Changes to a minibinder against an ant IFT81 domain

An arginine on one helix of the target meets both a glutamate and a histidine of the starting design, a 70-residue minibinder. The target is an IFT81 calponin homology domain-containing protein from ants (Formicidae).

Target sequence: MSENVKFIVTEINKLLGRNYNLIGFNALSPEDLLQILCNVLMKIQQQDDANARLDSPEEISIYILTTLRILNYQPDVDPITFRQGLVRGEIEIIHPILTWLLTHIDVVRKRAYLSRFLVKVTFRI

Starting binder: SEEEVEAQLRAMSRAQLERLLAAEKELLENERAHLASIPPEDTKRYKFTVSYIAFIEAMIARIEELLAEQ

Folding the sequences together gives this model.
Amino acid sequence: MSENVKFIVTEINKLLGRNYNLIGFNALSPEDLLQILCNVLMKIQQQDDANARLDSPEEISIYILTTLRILNYQPDVDPITFRQGLVRGEIEIIHPILTWLLTHIDVVRKRAYLSRFLVKVTFRI
Amino acid sequence: SEEEVEAQLRAMSRAQLERLLAAEKELLENERAHLASIPPEDTKRYKFTVSYIAFIEAMIARIEELLAEQ
Repeated sequence: MSENVKFIVTEINKLLGRNYNLIGFNALSPEDLLQILCNVLMKIQQQDDANARLDSPEEISIYILTTLRILNYQPDVDPITFRQGLVRGEIEIIHPILTWLLTHIDVVRKRAYLSRFLVKVTFRI
Repeated sequence: SEEEVEAQLRAMSRAQLERLLAAEKELLENERAHLASIPPEDTKRYKFTVSYIAFIEAMIARIEELLAEQ
């Protein structure tokens, strides 16, 4: 398989405190893989894991889509195809997202932080 | 497919549909803001975003119809 999947596993284990090997990661179900992506995004945003409140792939996928827009991720496919691939937990949709996030983790963390700050400033509390 | 999406929506409880509706509306606002940020020369991204906004609007309308049936 590719060095890309080895990179993903190494960085996922660091970020989420997991202990996957390559075989175990490749055996994840589509639903597990989608949940991993959700957990990565929550970690980047420094949020508690709220997986119990998101009951369906559709709800998880909308959270991911909203967050990726804030982070300025640009998929190579049309957005309707992209959204359906997320809902289905497709490797060809999810692995590029994980690679992008993990490759650019420091920049992505800064953008996540600034988006929270800018939203608070613009609310005129 | 449209049939798969319809079946998923009909399987949801009222509470699930209400949460999804709120999430879809937030996504719509983010996509509208994104559309405004697309450089004028990027016609491919512009067209894709317009189509996607229409798709999200149709989802919102369908969810609202299902909530009204309950």

That arginine is Arg69. The target site also includes basic Arg83 and Arg88, acidic Asp55, Glu58 and Glu59, and nonpolar Ile62, Leu65, Pro79 and Ile80. All complexes here are modelled, and all outcomes are predicted rather than measured. Each mutant is compared with the parent sequence, the best design so far, and only improvements carry forward.

Mutant 1. For the Arg45Leu variant, the predicted strength of binding shrinks sharply. Arg45, on binder helix 3, lies against target Gln74, and with leucine the binder has no reliable placement. This polar edge of the site may need a long, polar side chain.

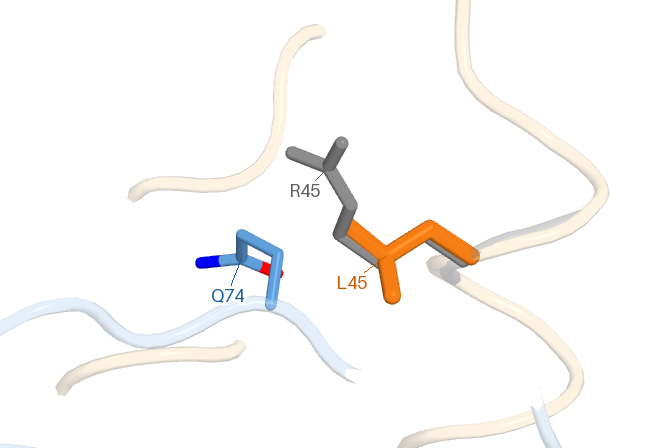
Arg45Leu overlaid on the parent pose near target Gln74, with the old side chain gray, the new one orange and target residues blue. In every panel, a dashed line is a polar contact in that particular model; the text follows the consensus of the predictions, so the two can differ.

Mutant 2. Following Phe55Tyr, computed affinity increases relative to the parent sequence. Either ring on helix 3 rests against target Ile80 and Arg83. Elsewhere, binder Glu24 and Leu27 gain contact with target Ile62, and binder Ser1 gains a backbone hydrogen bond to target Gln84. Tyrosine plausibly preserves the packing while better suiting the polar surroundings. The change is kept.

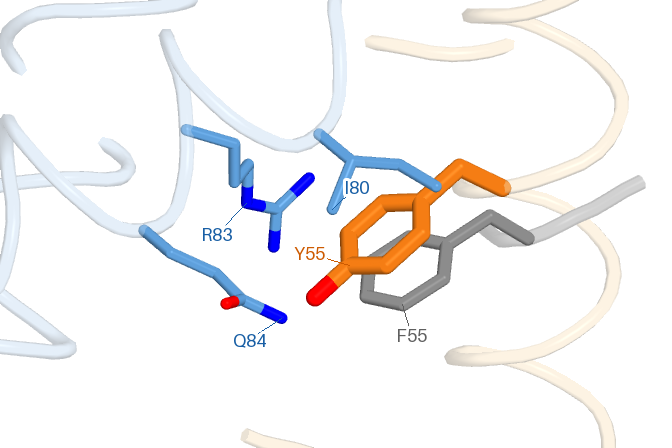
Phe55Tyr beside target Ile80, Arg83 and Gln84.

Mutant 3. The prediction for Gln16Asp is impaired binding. Gln16, on binder helix 2, only grazes target Glu59, whereas aspartate puts a negative charge near both Asp55 and Glu59. Repulsion is a likely cause, and binder Leu20 and Leu27 also lose contact with target Ile62.

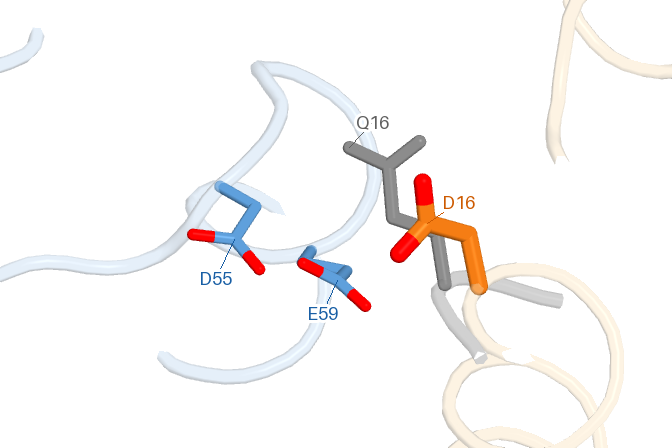
Gln16Asp beside target Asp55 and Glu59.

Mutant 4. With His34Tyr, modelled affinity falls. Histidine on binder helix 2 leans on target Arg69 and hydrogen-bonds to it. Tyrosine keeps the packing but bonds to target Asn72 instead, while the same helix loses contacts with target Ile62 and Thr66. The larger ring may shift how the helix sits.

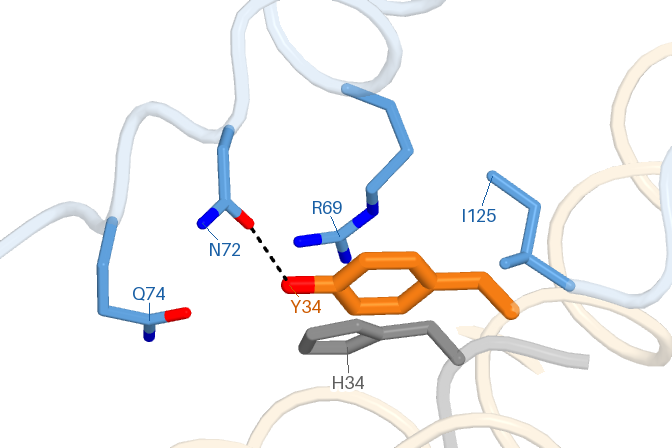
His34Tyr beside target Arg69, Asn72 and Gln74.

Mutant 5. With Ile56Glu installed, the design is predicted to be a far inferior binder. Ile56, on binder helix 3, just brushes target Arg83. Glutamate could in principle pair with that arginine, yet no dependable complex emerges. The slight original contact does not explain so large a loss.

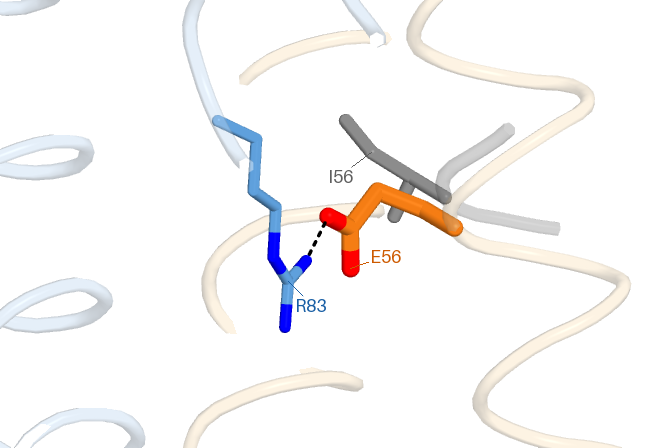
Ile56Glu beside target Arg83.

Mutant 6. Ile56Val is expected to weaken the complex. Valine, like isoleucine, hardly reaches target Arg83, but binder Leu27 loses its contact with target Ile62. Both changes at position 56 suggest that isoleucine's nonpolar bulk supports the interface indirectly.

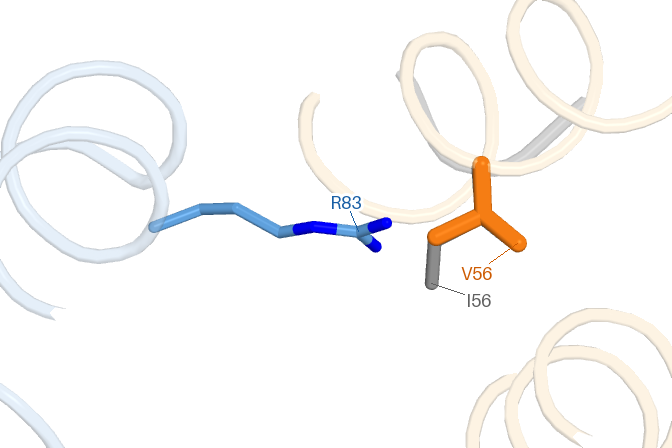
Ile56Val beside target Arg83.

Mutant 7. For Gln8Glu + His34Arg, the computed strength of binding shrinks greatly. On binder helix 1, Gln8 gives up a hydrogen bond to target Glu58 and becomes an acid beside an acid. Binder Arg34 bonds to the backbone of target Arg69 but brings two positive charges together. Either repulsion could contribute.

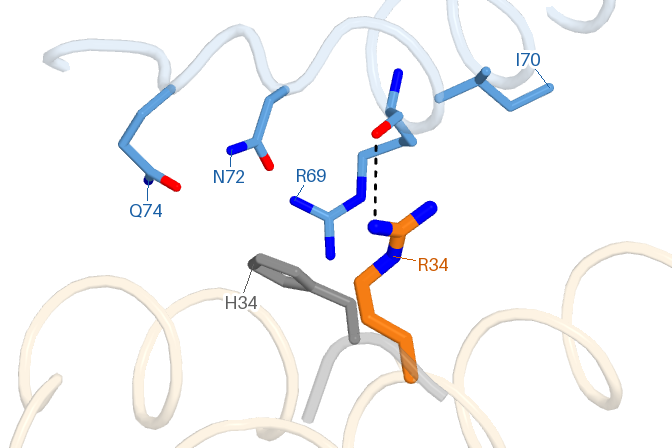
His34Arg beside target Arg69, Ile70, Asn72 and Gln74.

Mutant 8. Following Arg19Tyr + Leu27Val, predicted affinity decreases steeply from that of the parent sequence. On binder helix 2, Arg19 forms a salt bridge with target Glu59, and Leu27 covers target Ile62 and Leu65. The mutant finds no convincing position, perhaps through lost charge, shorter nonpolar reach or both.

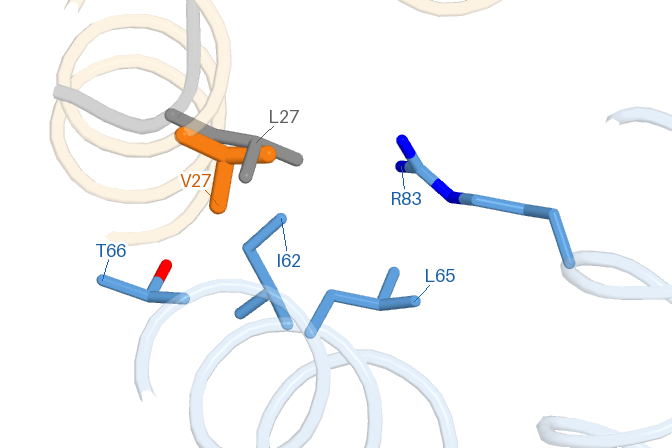
Leu27Val overlaid on the parent pose near target Ile62, Leu65, Thr66 and Arg83.

Mutant 9. Modelling Glu24Asp + Glu31Gly gives severely impaired binding. These helix 2 glutamates pair with target Arg83 and Arg69, respectively, and without them the binder's placement is uncertain. One acid is shortened and the other removed, and glycine may also loosen the helix.

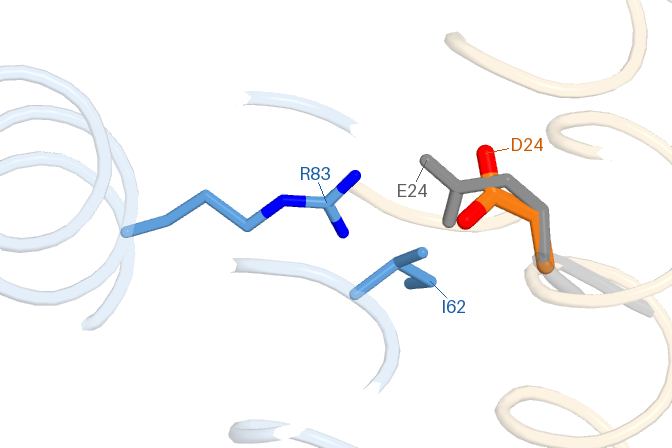
Glu24Asp overlaid on the parent pose near target Ile62 and Arg83.

Mutant 10. With Glu24Gln + Glu31Asn, computed affinity falls a long way, and no clear binding arrangement remains. Amides can hydrogen-bond but cannot form the salt bridges to target Arg83 and Arg69. This suggests that at least one of the charges matters.

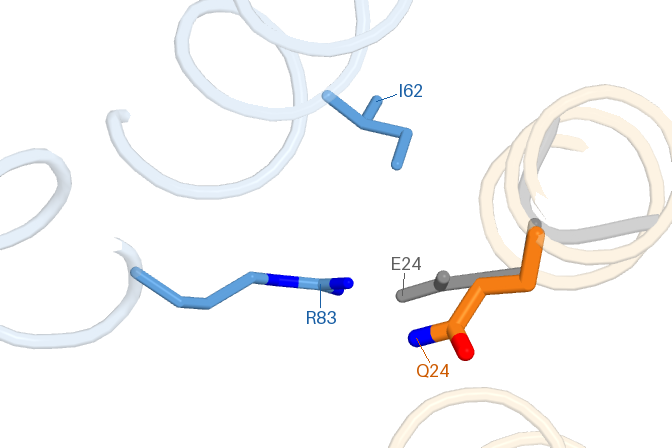
Glu24Gln overlaid on the parent pose near target Ile62 and Arg83.

Mutant 11. With Ala23Ile + Tyr55Arg installed, the design is expected to be a much poorer binder. Ala23, on binder helix 2, sits against target Ile62, where isoleucine may be crowded. At binder position 55, a positive charge replaces the ring beside target Arg83. The mutant docks unreliably, and this pair cannot separate the two effects.

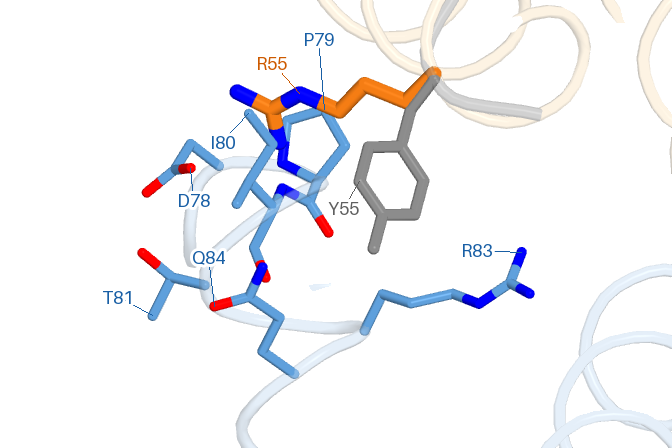
Tyr55Arg overlaid on the parent pose near target Ile80, Arg83 and Gln84.

Mutant 12. Arg19Ile + Tyr52His is expected to weaken the complex greatly. Binder position 19 can no longer pair with target Glu59, and the helix 3 ring facing target Pro79 becomes smaller and more polar. Either could account for the lack of a trustworthy complex.

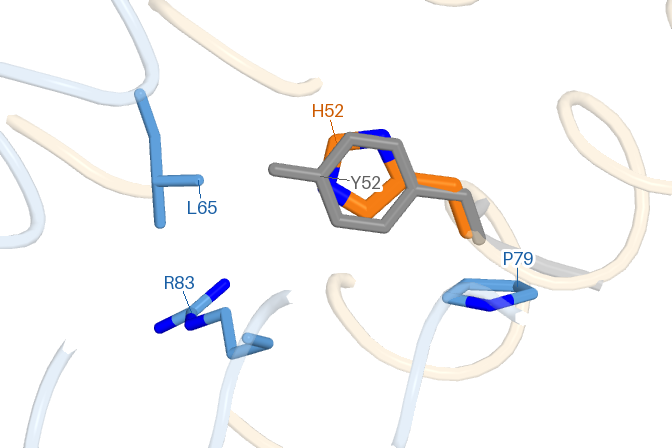
Tyr52His overlaid on the parent pose near target Leu65, Pro79 and Arg83.

Mutant 13. For the Ala23Trp variant, the modelled strength of binding shrinks. Tryptophan retains contact with target Ile62 and adds Leu54, but binder Leu20 and Glu26 part from target Ile62 and Thr66, respectively. Its bulk seems to cost its neighbours their fit.

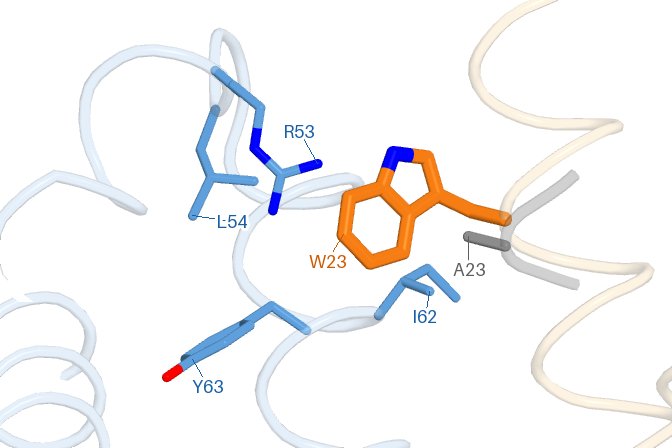
Ala23Trp beside target Arg53, Leu54, Ile62 and Tyr63.

Mutant 14. Following Glu31Asp + Lys44Glu, predicted affinity decreases sharply, leaving no well-defined complex. Aspartate may be too short to keep the salt bridge to target Arg69. Lys44, on binder helix 3, skims target Asp76, so reversing its charge could add repulsion.

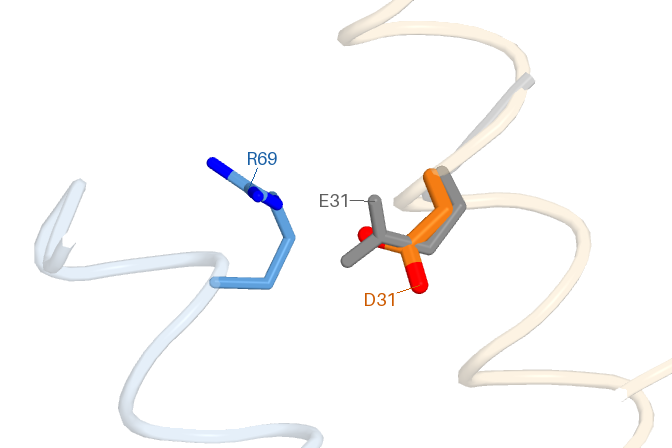
Glu31Asp overlaid on the parent pose near target Arg69.

Mutant 15. The prediction for Phe48Trp is improved binding. Phenylalanine on binder helix 3 lies against target Pro75, Asp78 and Pro79. Tryptophan keeps these contacts, reaches target Phe82 and hydrogen-bonds to the backbone of target Val77. Its broader ring and NH donor appear to suit this junction of loop and helix. The change joins Tyr55 in the parent sequence.

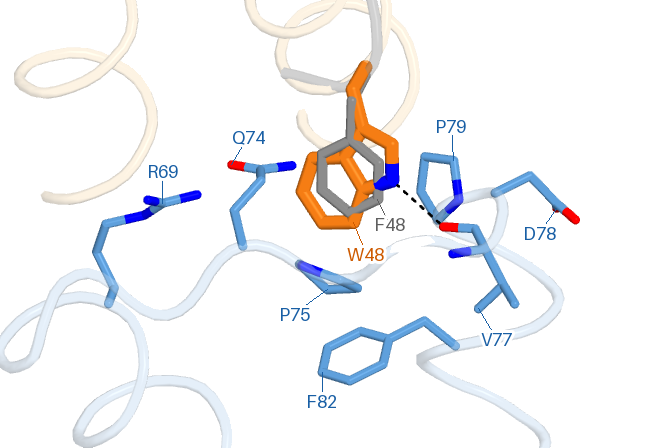
Phe48Trp beside target Pro75, Val77, Asp78, Pro79 and Phe82.

Mutant 16. With Arg19Tyr + Tyr55Phe, computed affinity falls steeply, and the binder has no secure placement. In the parent sequence, Arg19 now bridges target Asp55 and Glu59, while Tyr55 rests on target Ile80 and Arg83. The starting design docks with Phe55, so losing Arg19 is the likelier cause, though it is not isolated.

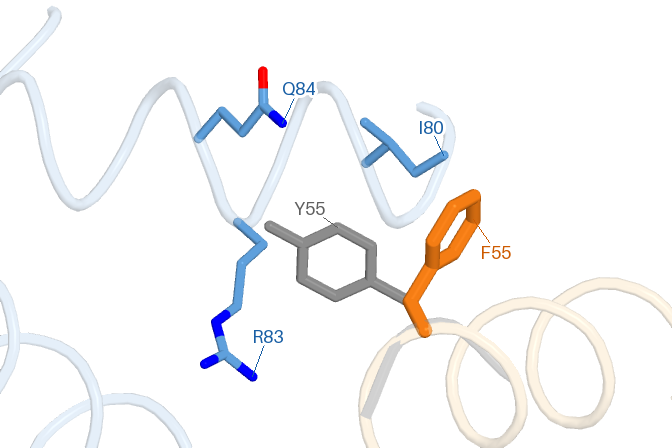
Tyr55Phe overlaid on the parent pose near target Ile80, Arg83 and Gln84.

Mutant 17. With Glu24Asp + Tyr52Leu installed, the design is predicted to be a superior binder. Binder Asp24 leaves target Ile62 but keeps the salt bridge to Arg83, and binder Leu52 still meets target Pro79. Binder Val5, Leu20 and Thr49 gain contacts with target Gln84, Glu58 and Arg69, respectively, while some others lapse. The smaller side chains may let the helices settle differently. Both changes are kept, and neither can be credited alone.

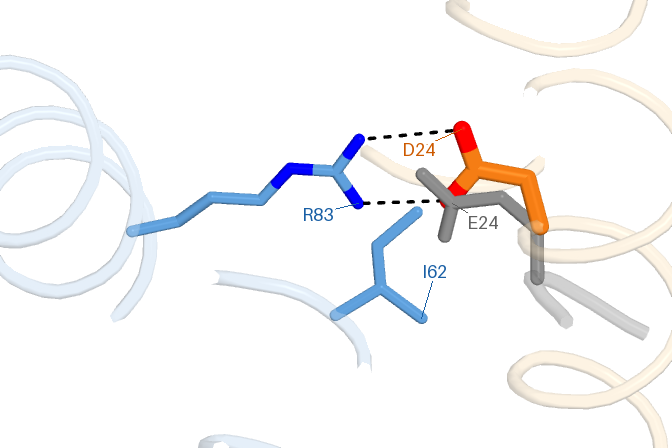
Glu24Asp beside target Ile62 and Arg83.

Mutant 18. Tyr55Arg is expected to weaken the complex severely. Binder Tyr55 lies on target Ile80 and Arg83 and now hydrogen-bonds to Gln84. Arginine here is enough to leave the docking uncertain, probably because it removes the ring and sets a positive charge beside target Arg83.

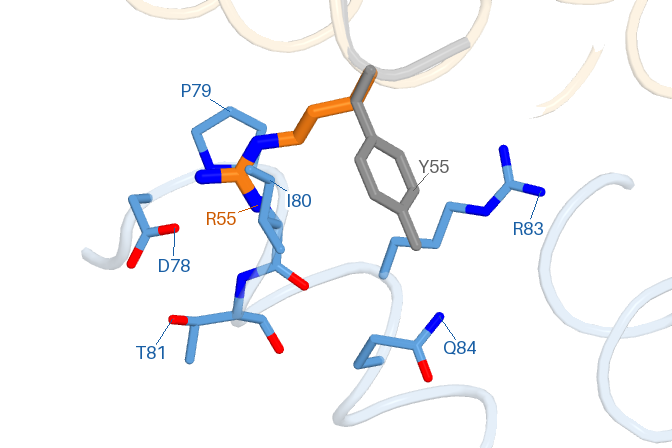
Tyr55Arg overlaid on the parent pose near target Ile80, Arg83 and Gln84.

The best design overall is mutant 17, which carries Glu24Asp + Phe48Trp + Tyr52Leu + Phe55Tyr. Its interface is modelled with confidence, and it is predicted to bind far better than the start.

Final binder: SEEEVEAQLRAMSRAQLERLLAADKELLENERAHLASIPPEDTKRYKWTVSLIAYIEAMIARIEELLAEQ

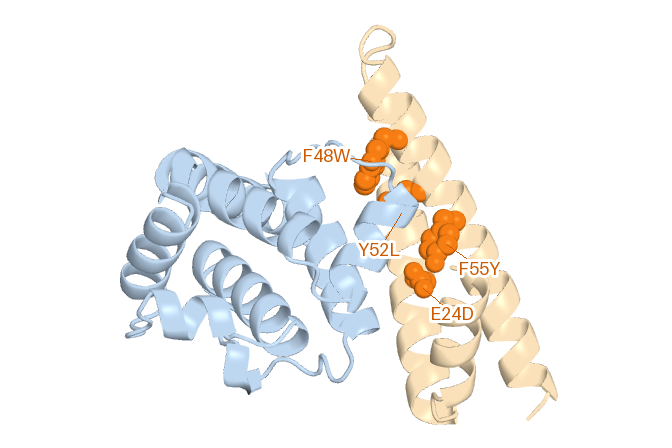
The whole final complex, with the target pale blue, the binder pale orange and side chains that differ from the start as orange spheres.

On binder helix 3, the predictions favor tryptophan at 48 against the target stretch from Pro75 to Phe82, and tyrosine at 55 against target Ile80, Arg83 and Gln84. They also favor keeping Arg45 and Ile56. Leucine at 52 serves against target Pro79, with support only in combination with binder Asp24.

On helix 2, they favor complementary charges around a nonpolar centre. Binder Arg19 faces target Asp55 and Glu59, an acid at 24 faces target Arg83, and binder Glu31 and His34 face target Arg69. Between them, binder Ala23 and Leu27 cover target Ile62. The evidence for positions 19, 24, 27 and 31 comes from paired changes, so it is less direct.

The predictions disfavor acids beside the target's acidic patch, arginine at binder positions 34 and 55, added bulk at 23, and changes that remove the salt bridges of helix 2.